# Fitting a minibinder to a YD repeat-containing protein

Aromatic rings favor close packing, while acidic side chains are costly to bury without a polar partner. This site on a YD repeat-containing protein from Flavobacteriaceae mixes the two, so a binder must cover rings without stranding charges. Every structure and outcome here is computed, not measured in an assay.

The target, possibly one domain of the full protein: MKRILFLFTASLLFLACSNDDNNGSENPQELKIKKYTSISFDANGTPNGEMVEYFFDENGKKTKDHIIDAFYDYFWEYAYNDFGQITRKAHNHLNYPVDFVENYYYDQNSRPWVVFRDWDADGIDMDSISFSYQPQQINVQWFTPTQERTEFYYNTTDVLTAVKHIGDLGIVSDEIITYDSTLNITNLNLTTDYFNLEINHTYEYDVKINPFYEEFHNYPFNTYYYGYLFDHSLFISPSNATKITRTGTDTSENYVLEITFQYNDSDYPISSETKKDGVLFSRATYEYY

The starting design, a 63-residue minibinder with four helices: MEEIKKVLRKYGAVKYVIEDILEIVEKYKKNGTKEELLEELKKRYRYIEGSEFVPYLVAELAS

Predicted structure:
């Protein structure tokens, strides 16, 4: 059984970076999410013990993740500079000190420049990831010891349309992102040349407000250096996905997700339920300031 | 094994998760098949940040 919770968890961990401390909106009726909680179920409809909690401050910045999966119980914590840009992301197990840290640095134009990753939080065995910028393209480069990079491609209105990864074993992968006229993602296609894999996601939406969109939609290029799967609809589509269909070369990994939302009077979700191939998979709650 | 470690680091796995995965890789190299390793990695990887093809990459590097 594939667990949606973990894919959302991975995506949200990458979406905490912020060059978008200007959320651009002074809508008096705009709600700010305070906490997101999701719990998972086994194939028999019984809670399986897995959970995700995301915590936000009054400025809309995610400050902490608490994640319990089948193997681990752990936290991510996030710190920001005075401009609302992430400067530190730190990991620890339940009841253990910080054991992995990313420190984020910005260029003179306030764009991500380099991330130093400290594997033991001890300042010794670190690696780095650097960012460089071209018109309609962002390049992300690893500096140890391979010629690996990720290239993010944008259209003329600054919408992300493709991600190319060039890396290990000479493997090239391509992600192509398609949108409707309201900027909801309608299709995400991933191919790799070495494994002859293709994975495709399609999306259907309601017309209500995605509470993650304003904070996270301008940030996907900072988080894609780890990979880029179907979690864009949760964060970079202005509406909430009500159906997600995955198909691919390995047909045993195919599924259909159906998501049902309950909304408050401001058109923000307060709860949701996801069924995977017709079977209860997860339930989430949304709390606002 | 260093090459696998570097891949897992690139895709965001923290040290104790990497150590767990390297242990699994060693176990299946001694007493298993690539296909069995791939299936175990798919279970573990879904709790680690990264792309959907990383289990395939790790299984390939292990063989």
């Amino acid at each position: 059984m594939k667990r949606i919770l973990f894919l959302f968890t991975a995506s949200l961990l990458f979406l905490a970076c912020s060059n978008d401390d200007n959320n651009g909106s002074e809508n008096p009726q705009e709600l700010k999410i305070k906490k997101y909680t999701s719990i998972s179920f086994d194939a028999n409809g019984t809670p399986n013990g897995e959970m995700v909690e995301y915590f936000f401050d009054e400025n809309g910045k995610k400050t902490k993740d608490h994640i319990i999966d089948a193997f681990y119980d752990y936290f991510w914590e996030y710190a920001y500079n005075d401009f609302g840009q992430i400067t530190r992301k730190a990991h620890n197990h339940l009841n253990y000190p910080v054991d992995f840290v990313e420190n984020y640095y910005y260029d003179q134009n306030s764009r991500p420049w380099v991330v130093f990753r400290d594997w033991d939080a001890d300042g010794i065995d670190m690696d780095s990831i650097s960012f460089s910028y071209q018109p309609q393209q962002i390049n992300v480069q690893w500096f140890t010891p391979t010629q690996e990079r990720t290239e993010f491609y944008y259209n003329t209105t600054d919408v992300l349309t493709a991600v190319k990864h060039i890396g290990d074993l000479g493997i090239v992968s391509d992600e192509i992102i398609t949108y409707d006229s309201t900027l909801n993602i309608t299709n995400l296609n991933l191919t790799t040349d070495y494994f002859n894999l293709e994975i495709n996601h399609t999306y259907e939406y309601d017309v209500k407000i995605n509470p993650f969109y304003e904070e996270f939609h301008n940030y996907p290029f900072n988080t894609y250096y780890y990979g880029y799967l179907f979690d864009h609809s949760l964060f970079i589509s202005p509406s909430n996905a009500t159906k997600i269909t995955r198909t691919g070369t390995d047909t045993s990994e195919n599924y259909v997700l159906e998501i049902t939302f309950q909304y408050n009077d401001s058109d923000y979700p307060i709860s949701s339920e996801t069924k995977k191939d017709g079977v209860l998979f997860s339930r989430a709650t949304y709390e606002y300031y | 094994m260093e090459e696998i470690k570097k891949v897992l680091r690139k895709y965001g796995a923290v040290k104790y998760v990497i150590e767990d995965i390297l242990e699994i890789v060693e176990k299946y190299k001694k007493n298993g098949t690539k296909e069995e390793l791939l299936e175990e990695l798919k279970k573990r990887y879904r709790y680690i940040e990264g792309s959907e093809f990383v289990p395939y990459l790790v299984a390939e590097l292990a063989s």

Each variant is compared with the parent sequence, meaning the best design so far. Edited residues belong to the binder, and the partners they touch belong to the target.

1. Suppose we introduce Asp20Leu in helix 2. What happens to binding? Result: Predicted binding decreases. Asp20 hydrogen-bonds to the target's Tyr72 and rests against it. Leucine cannot form that bond and only grazes the tyrosine, so the edit seems to give up a polar contact for little in return.

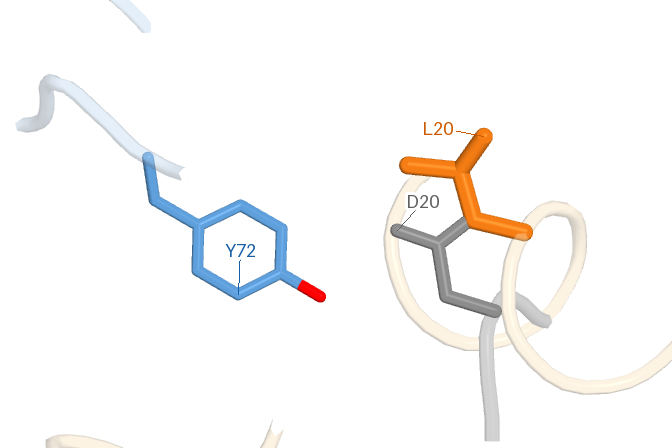
Asp20Leu beside the target's Tyr72, with the old side chain gray, the new one orange and target residues blue. Throughout, dashed lines are the polar contacts of just the one model drawn; a bond that most other predictions lack is treated as absent in the text.

2. How would binding shift with Lys5Val, Asp20Leu and Arg46Val together? Result: It would likely weaken. Position 5 has no steady contact either way. Leu20 now reaches Phe71 but again lacks the Tyr72 bond, and Val46 only brushes Lys2, which arginine packs against. The binder's Tyr16 also leaves His91. Asp20Leu is unfavorable alone, so the valines' share is unclear.

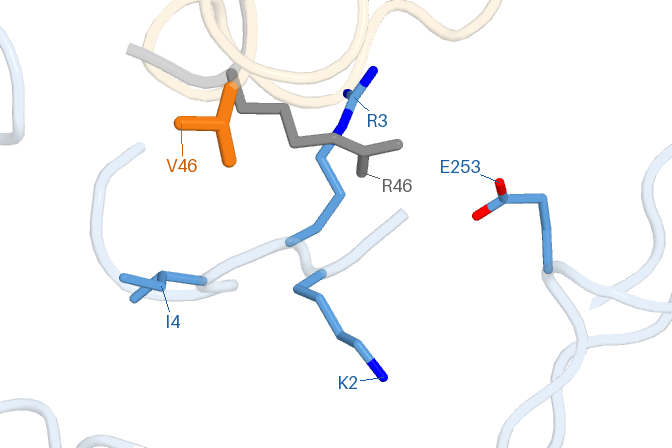
Arg46Val with the target's Lys2, Arg3, Ile4 and Glu253.

3. Where does a variant with Tyr16His, Lys42Tyr and Glu60Ile stand against the parent sequence? Result: Far behind in predicted binding. In the parent, Tyr16 nestles against Tyr72, His91 and His93, Lys42 pairs with Asp250 and Glu253, and Glu60 hydrogen-bonds to Tyr194. Disturbing three patches at once may be too much, but the variant has no reliable pose to inspect.

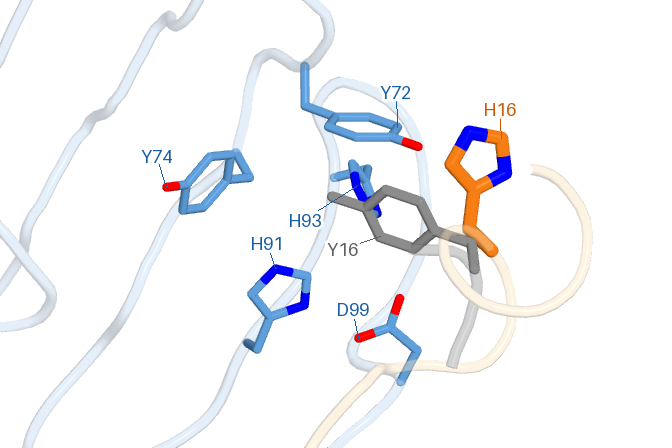
Tyr16His with the target's Tyr72, Tyr74, His91, His93 and Asp99.

4. True or false: Lys5Leu with Gly50Ala would impair recognition of the target? Result: True, predicted recognition falls sharply. Neither Lys5 in helix 1 nor Gly50 in a loop holds a steady contact, and the variant cannot be placed with confidence. The contacts do not explain this loss.

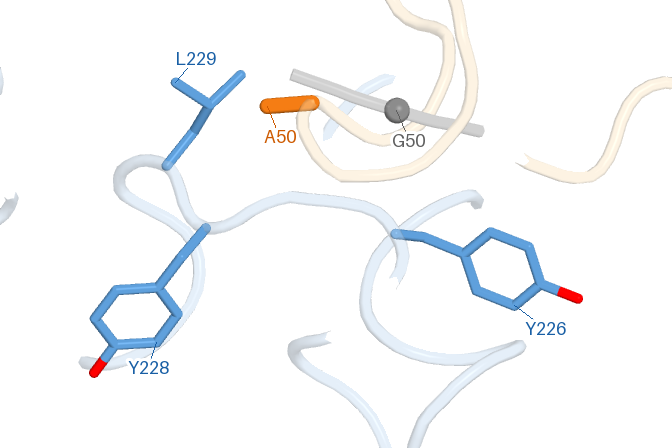
Gly50Ala laid onto the earlier design's pose, near the target's Tyr226, Tyr228 and Leu229.

5. What happens to binding if we introduce Arg9Leu, Tyr47Pro and Ser51Ala? Result: Binding is expected to decrease. Leu9, in helix 1, keeps arginine's backbone bond to Arg117 and its packing on Trp119, but loses the salt bridges to Asp125 and Asp127. Pro47 gives up faint contacts, Ala51 settles against Tyr228, and the pose shifts. The lost charge pairs are a plausible cause, though not an isolated one.

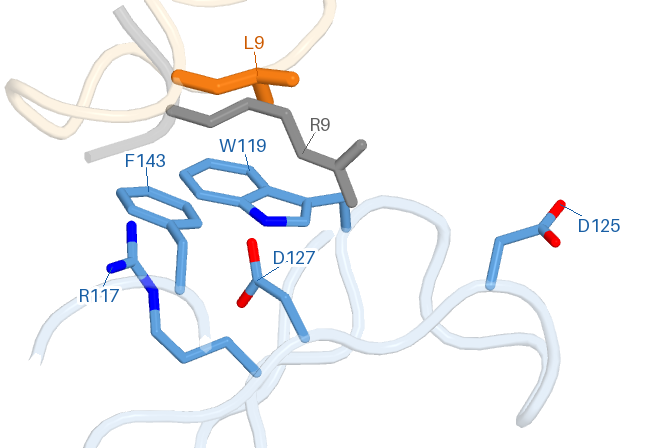
Arg9Leu with the target's Arg117, Trp119, Asp125 and Asp127.

6. How would binding shift if the binder took on Val14Asn? Result: It would likely weaken. Val14, in the loop after helix 1, sits against Trp76, His91 and Phe100. Asparagine hydrogen-bonds to His91 and His93 but abandons Trp76 and Phe100, while the binder's Lys15 and Tyr16 also lose contacts. This aromatic pocket appears to value nonpolar packing over added hydrogen bonds.

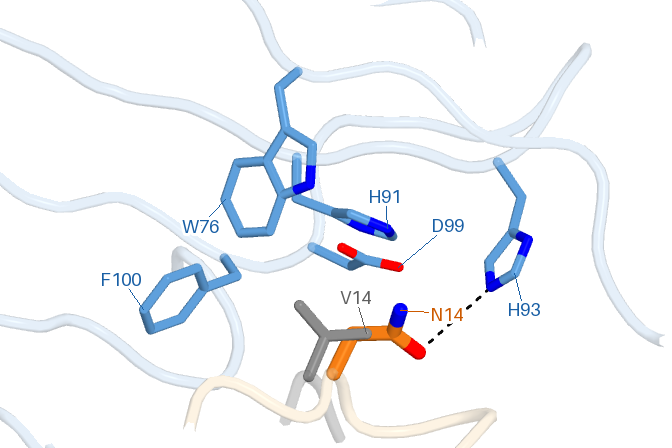
Val14Asn with the target's Trp76, His91, His93 and Phe100.

7. Where do Tyr16Gln, Lys42Gln and Arg44Trp leave the binder? Result: Behind the parent sequence in predicted binding. Gln16 keeps Tyr72 and His93 but loses His91. In helix 3, Gln42 cannot make lysine's salt bridges, and Trp44 stays on Phe71 without arginine's bond to Tyr72. The pose shifts, and the binder's Arg9 loses both aspartates. Any of these losses could contribute.

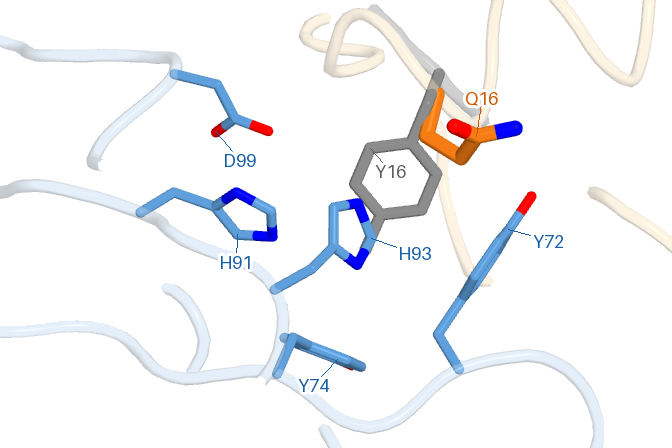
Tyr16Gln with the target's Tyr72, His91 and His93.

8. Lys10Ile would impair recognition: is that true? Result: Not true, recognition is predicted to improve. Lys10, in helix 1, lies against Trp142 and forms a salt bridge with Glu148. Isoleucine loses the bridge but still packs on both residues, and in the shifted pose the binder's Phe53 reaches Val172. A branched hydrocarbon may suit the tryptophan well enough to outweigh the charge pair. This variant becomes the parent sequence.

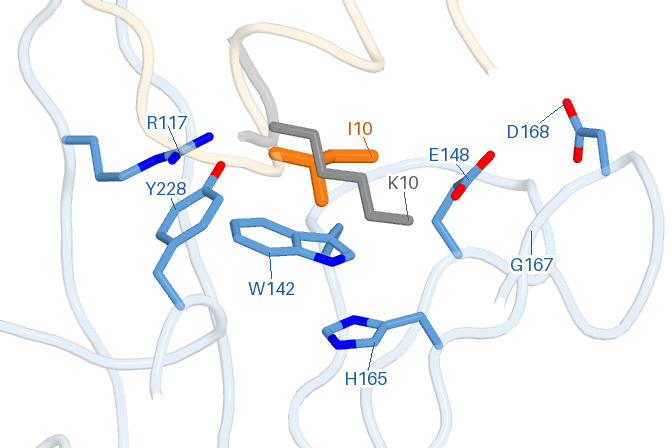
Lys10Ile with the target's Trp142, Glu148, His165 and Asp168.

9. Say we introduce Gly50Tyr. What does binding do? Result: Predicted binding stays about the same. Glycine skims Glu175 and Asp231, whereas tyrosine skims Tyr228. The loop evidently has room for a large ring but gains no firm contact from it, so the edit is not carried forward.

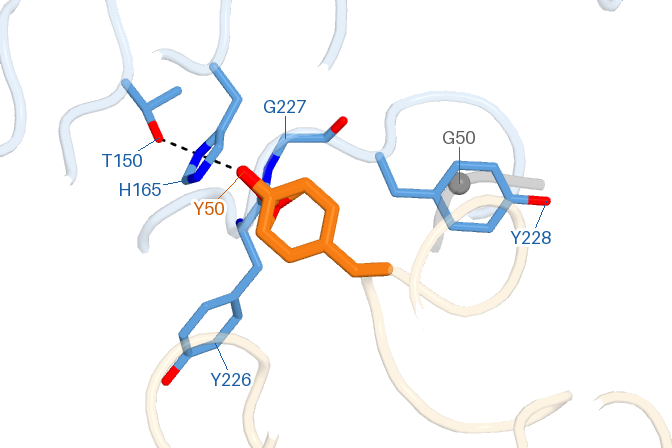
Gly50Tyr near the target's Tyr226, Gly227 and Tyr228, with the old binder laid onto the new pose.

10. How would binding respond to Arg9Ile with Leu57Lys? Result: It would probably weaken. Ile9 retains the Arg117 and Trp119 contacts but cannot pair with Asp125 or Asp127. Lys57, in helix 4, stays on Phe195 and gains a bridge to Glu148, while the pose shifts and the binder's Lys6 and Lys15 lose theirs. Both nonpolar replacements of Arg9 now accompany a decline, hinting that its charge matters.

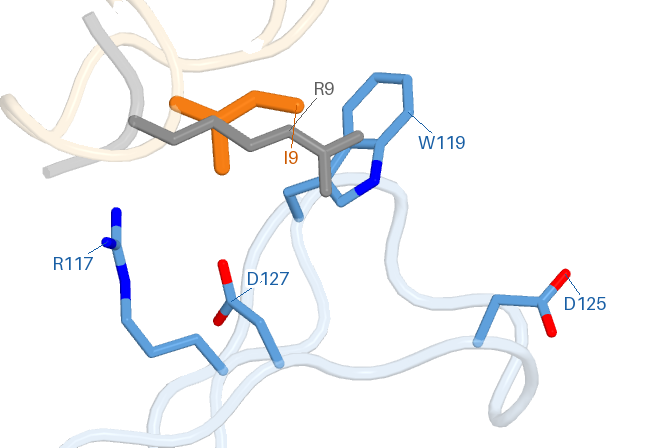
Arg9Ile with the target's Arg117, Trp119, Asp125 and Asp127.

11. Where does the Lys6Arg, Ile48Phe and Tyr56Arg variant stand? Result: Ahead of the parent sequence in predicted binding. Lys6 pairs with Asp168 alone, while arginine's broad charged tip reaches Glu148 too. Arg56 keeps tyrosine's contact with Phe195, gives up Leu197 and pairs with Asp250, which the binder's Lys42 releases. Loop position 48 has no steady contact before or after. Better charge matching may help, but credit cannot be divided, and all three edits carry forward.

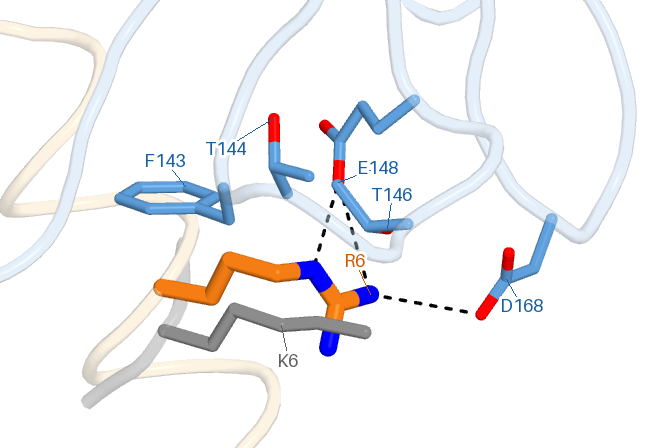
Lys6Arg with the target's Thr146, Glu148 and Asp168.

12. True or false: Arg44Leu would impair recognition? Result: True, according to the prediction. Arg44 rests on Phe71, and leucine touches both Phe71 and Tyr72. Yet the pose shifts, and the binder's Tyr11 loses His165 while its Val14 loses Trp76. The local gain seems to come at the cost of contacts elsewhere.

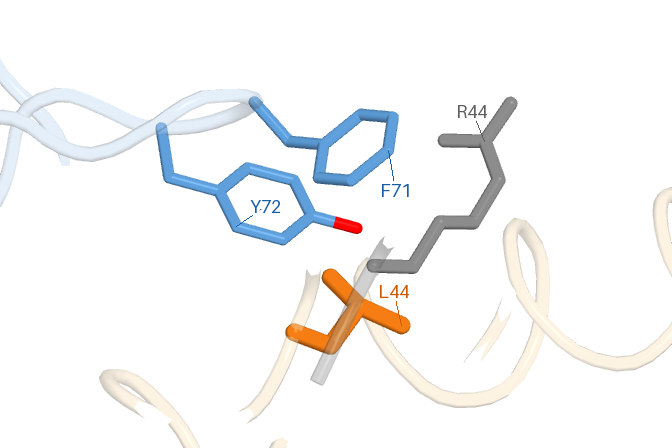
Arg44Leu with the target's Phe71 and Tyr72.

13. If we introduce Ala13Ile and Tyr47Asn, what happens to binding? Result: Predicted binding increases. Position 13 only grazes Trp119 with either side chain. Tyr47 merely brushes Tyr74, whereas asparagine hydrogen-bonds to Asp69, packs on Arg3 and makes a backbone bond with it. A small polar residue appears to fit this loop well, although the two edits are not tested apart. Both enter the parent sequence.

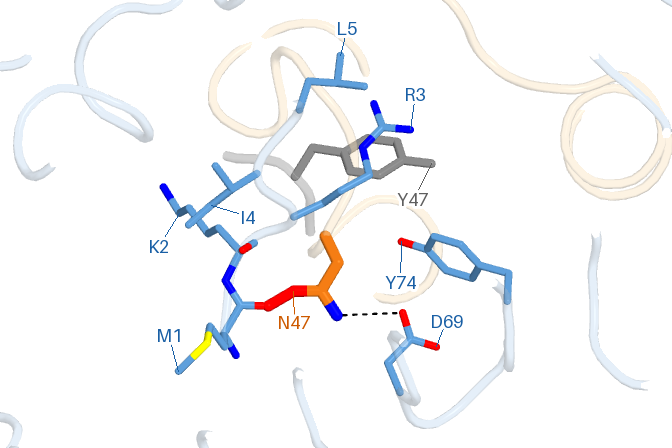
Tyr47Asn with the target's Arg3, Asp69 and Tyr74.

14. How would binding shift with Pro55His and Ala59Val? Result: It would likely weaken. Neither helix 4 position has a steady target contact before or after. Elsewhere, the binder's Asn47 loses its bond to Asp69 and its Lys43 leaves Phe71, while its Tyr45 gains Tyr72. Any effect is presumably indirect.

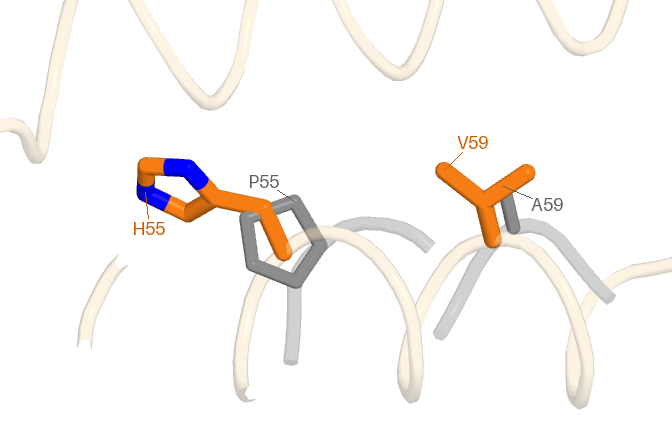
Pro55His and Ala59Val, with no target residue close enough to draw.

15. Where does Ala59Val alone stand against the parent sequence? Result: Behind it in predicted binding. Valine makes no steady contact either, yet the binder's Ile10 loses its backbone bond to Trp142, its Tyr11 leaves Tyr226 and its Lys15 leaves Trp119. Valine is bulkier than alanine and less suited to helices, so it may unsettle the binder's own packing.

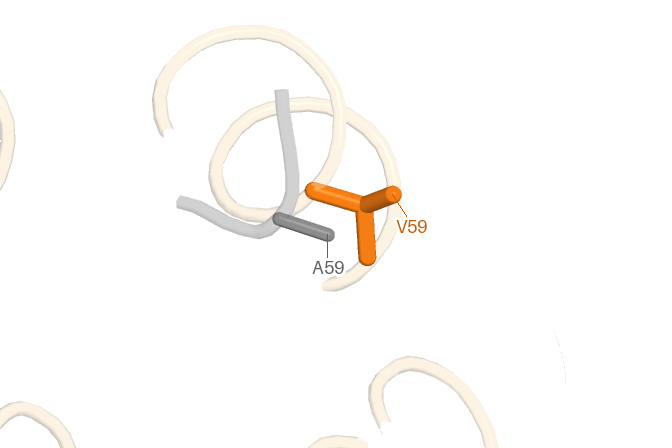
Ala59Val, with no target residue close enough to draw.

16. Phe48Ile would impair recognition: true? Result: True, predicted recognition is impaired. In the current parent sequence, Phe48 has come to lie against Tyr72 and Tyr74. Restoring isoleucine loses both and leaves only a faint touch on Asp231. A flat ring seems to suit these tyrosines better than a branched chain does.

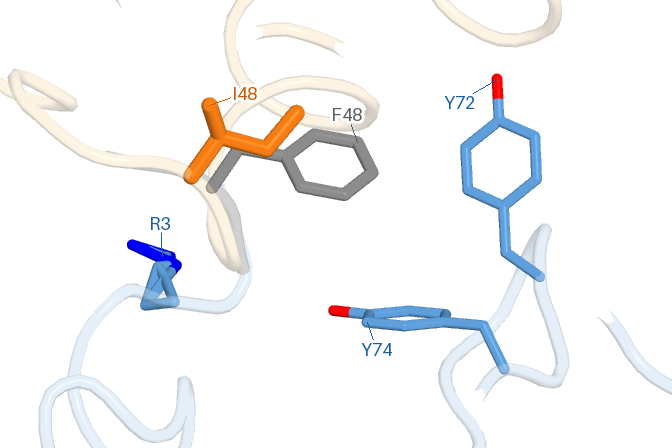
Phe48Ile with the target's Arg3, Tyr72 and Tyr74.

The best design is variant 13, which carries Lys6Arg, Lys10Ile, Ala13Ile, Tyr47Asn, Ile48Phe and Tyr56Arg. Its predicted binding is far better than the starting design's, and its interface is modelled with confidence.

Its sequence: MEEIKRVLRIYGIVKYVIEDILEIVEKYKKNGTKEELLEELKKRYRNFEGSEFVPRLVAELAS

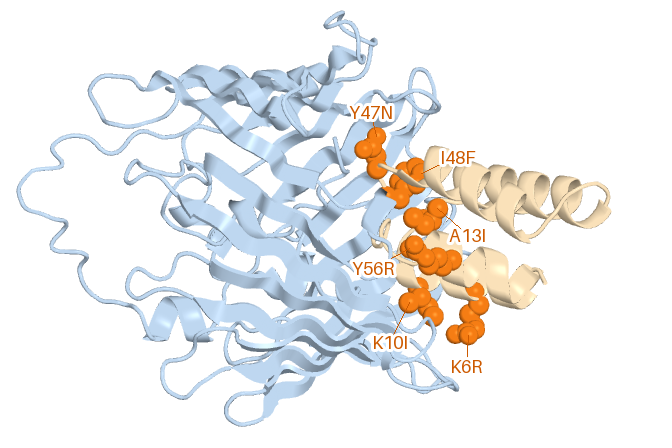
The final complex, with the target pale blue, the binder pale orange and side chains that differ from the start as orange spheres.

So what does this target want? At its aromatic patches, the predictions favor nonpolar side chains: Ile10 against the target's Trp142, Val14 against His91 and Phe100, and Phe48 against Tyr72 and Tyr74. The binder's Tyr11, Tyr16, Phe53 and Leu57 add further packing.

At the acidic patches, they favor positive partners: Arg6 for Glu148 and Asp168, Arg9 for Asp125 and Asp127, and Lys42 and Arg56 for Glu253. That evidence is less direct, since these positions change only in combination. Short polar residues supply hydrogen bonds, Asp20 to the target's Tyr72 and Asn47 to its Asp69.

The predictions argue against asparagine at binder position 14, leucine at 20 or 44, and valine at 59. They also favor caution at positions that make no contact, since edits there can still disturb the modelled interface.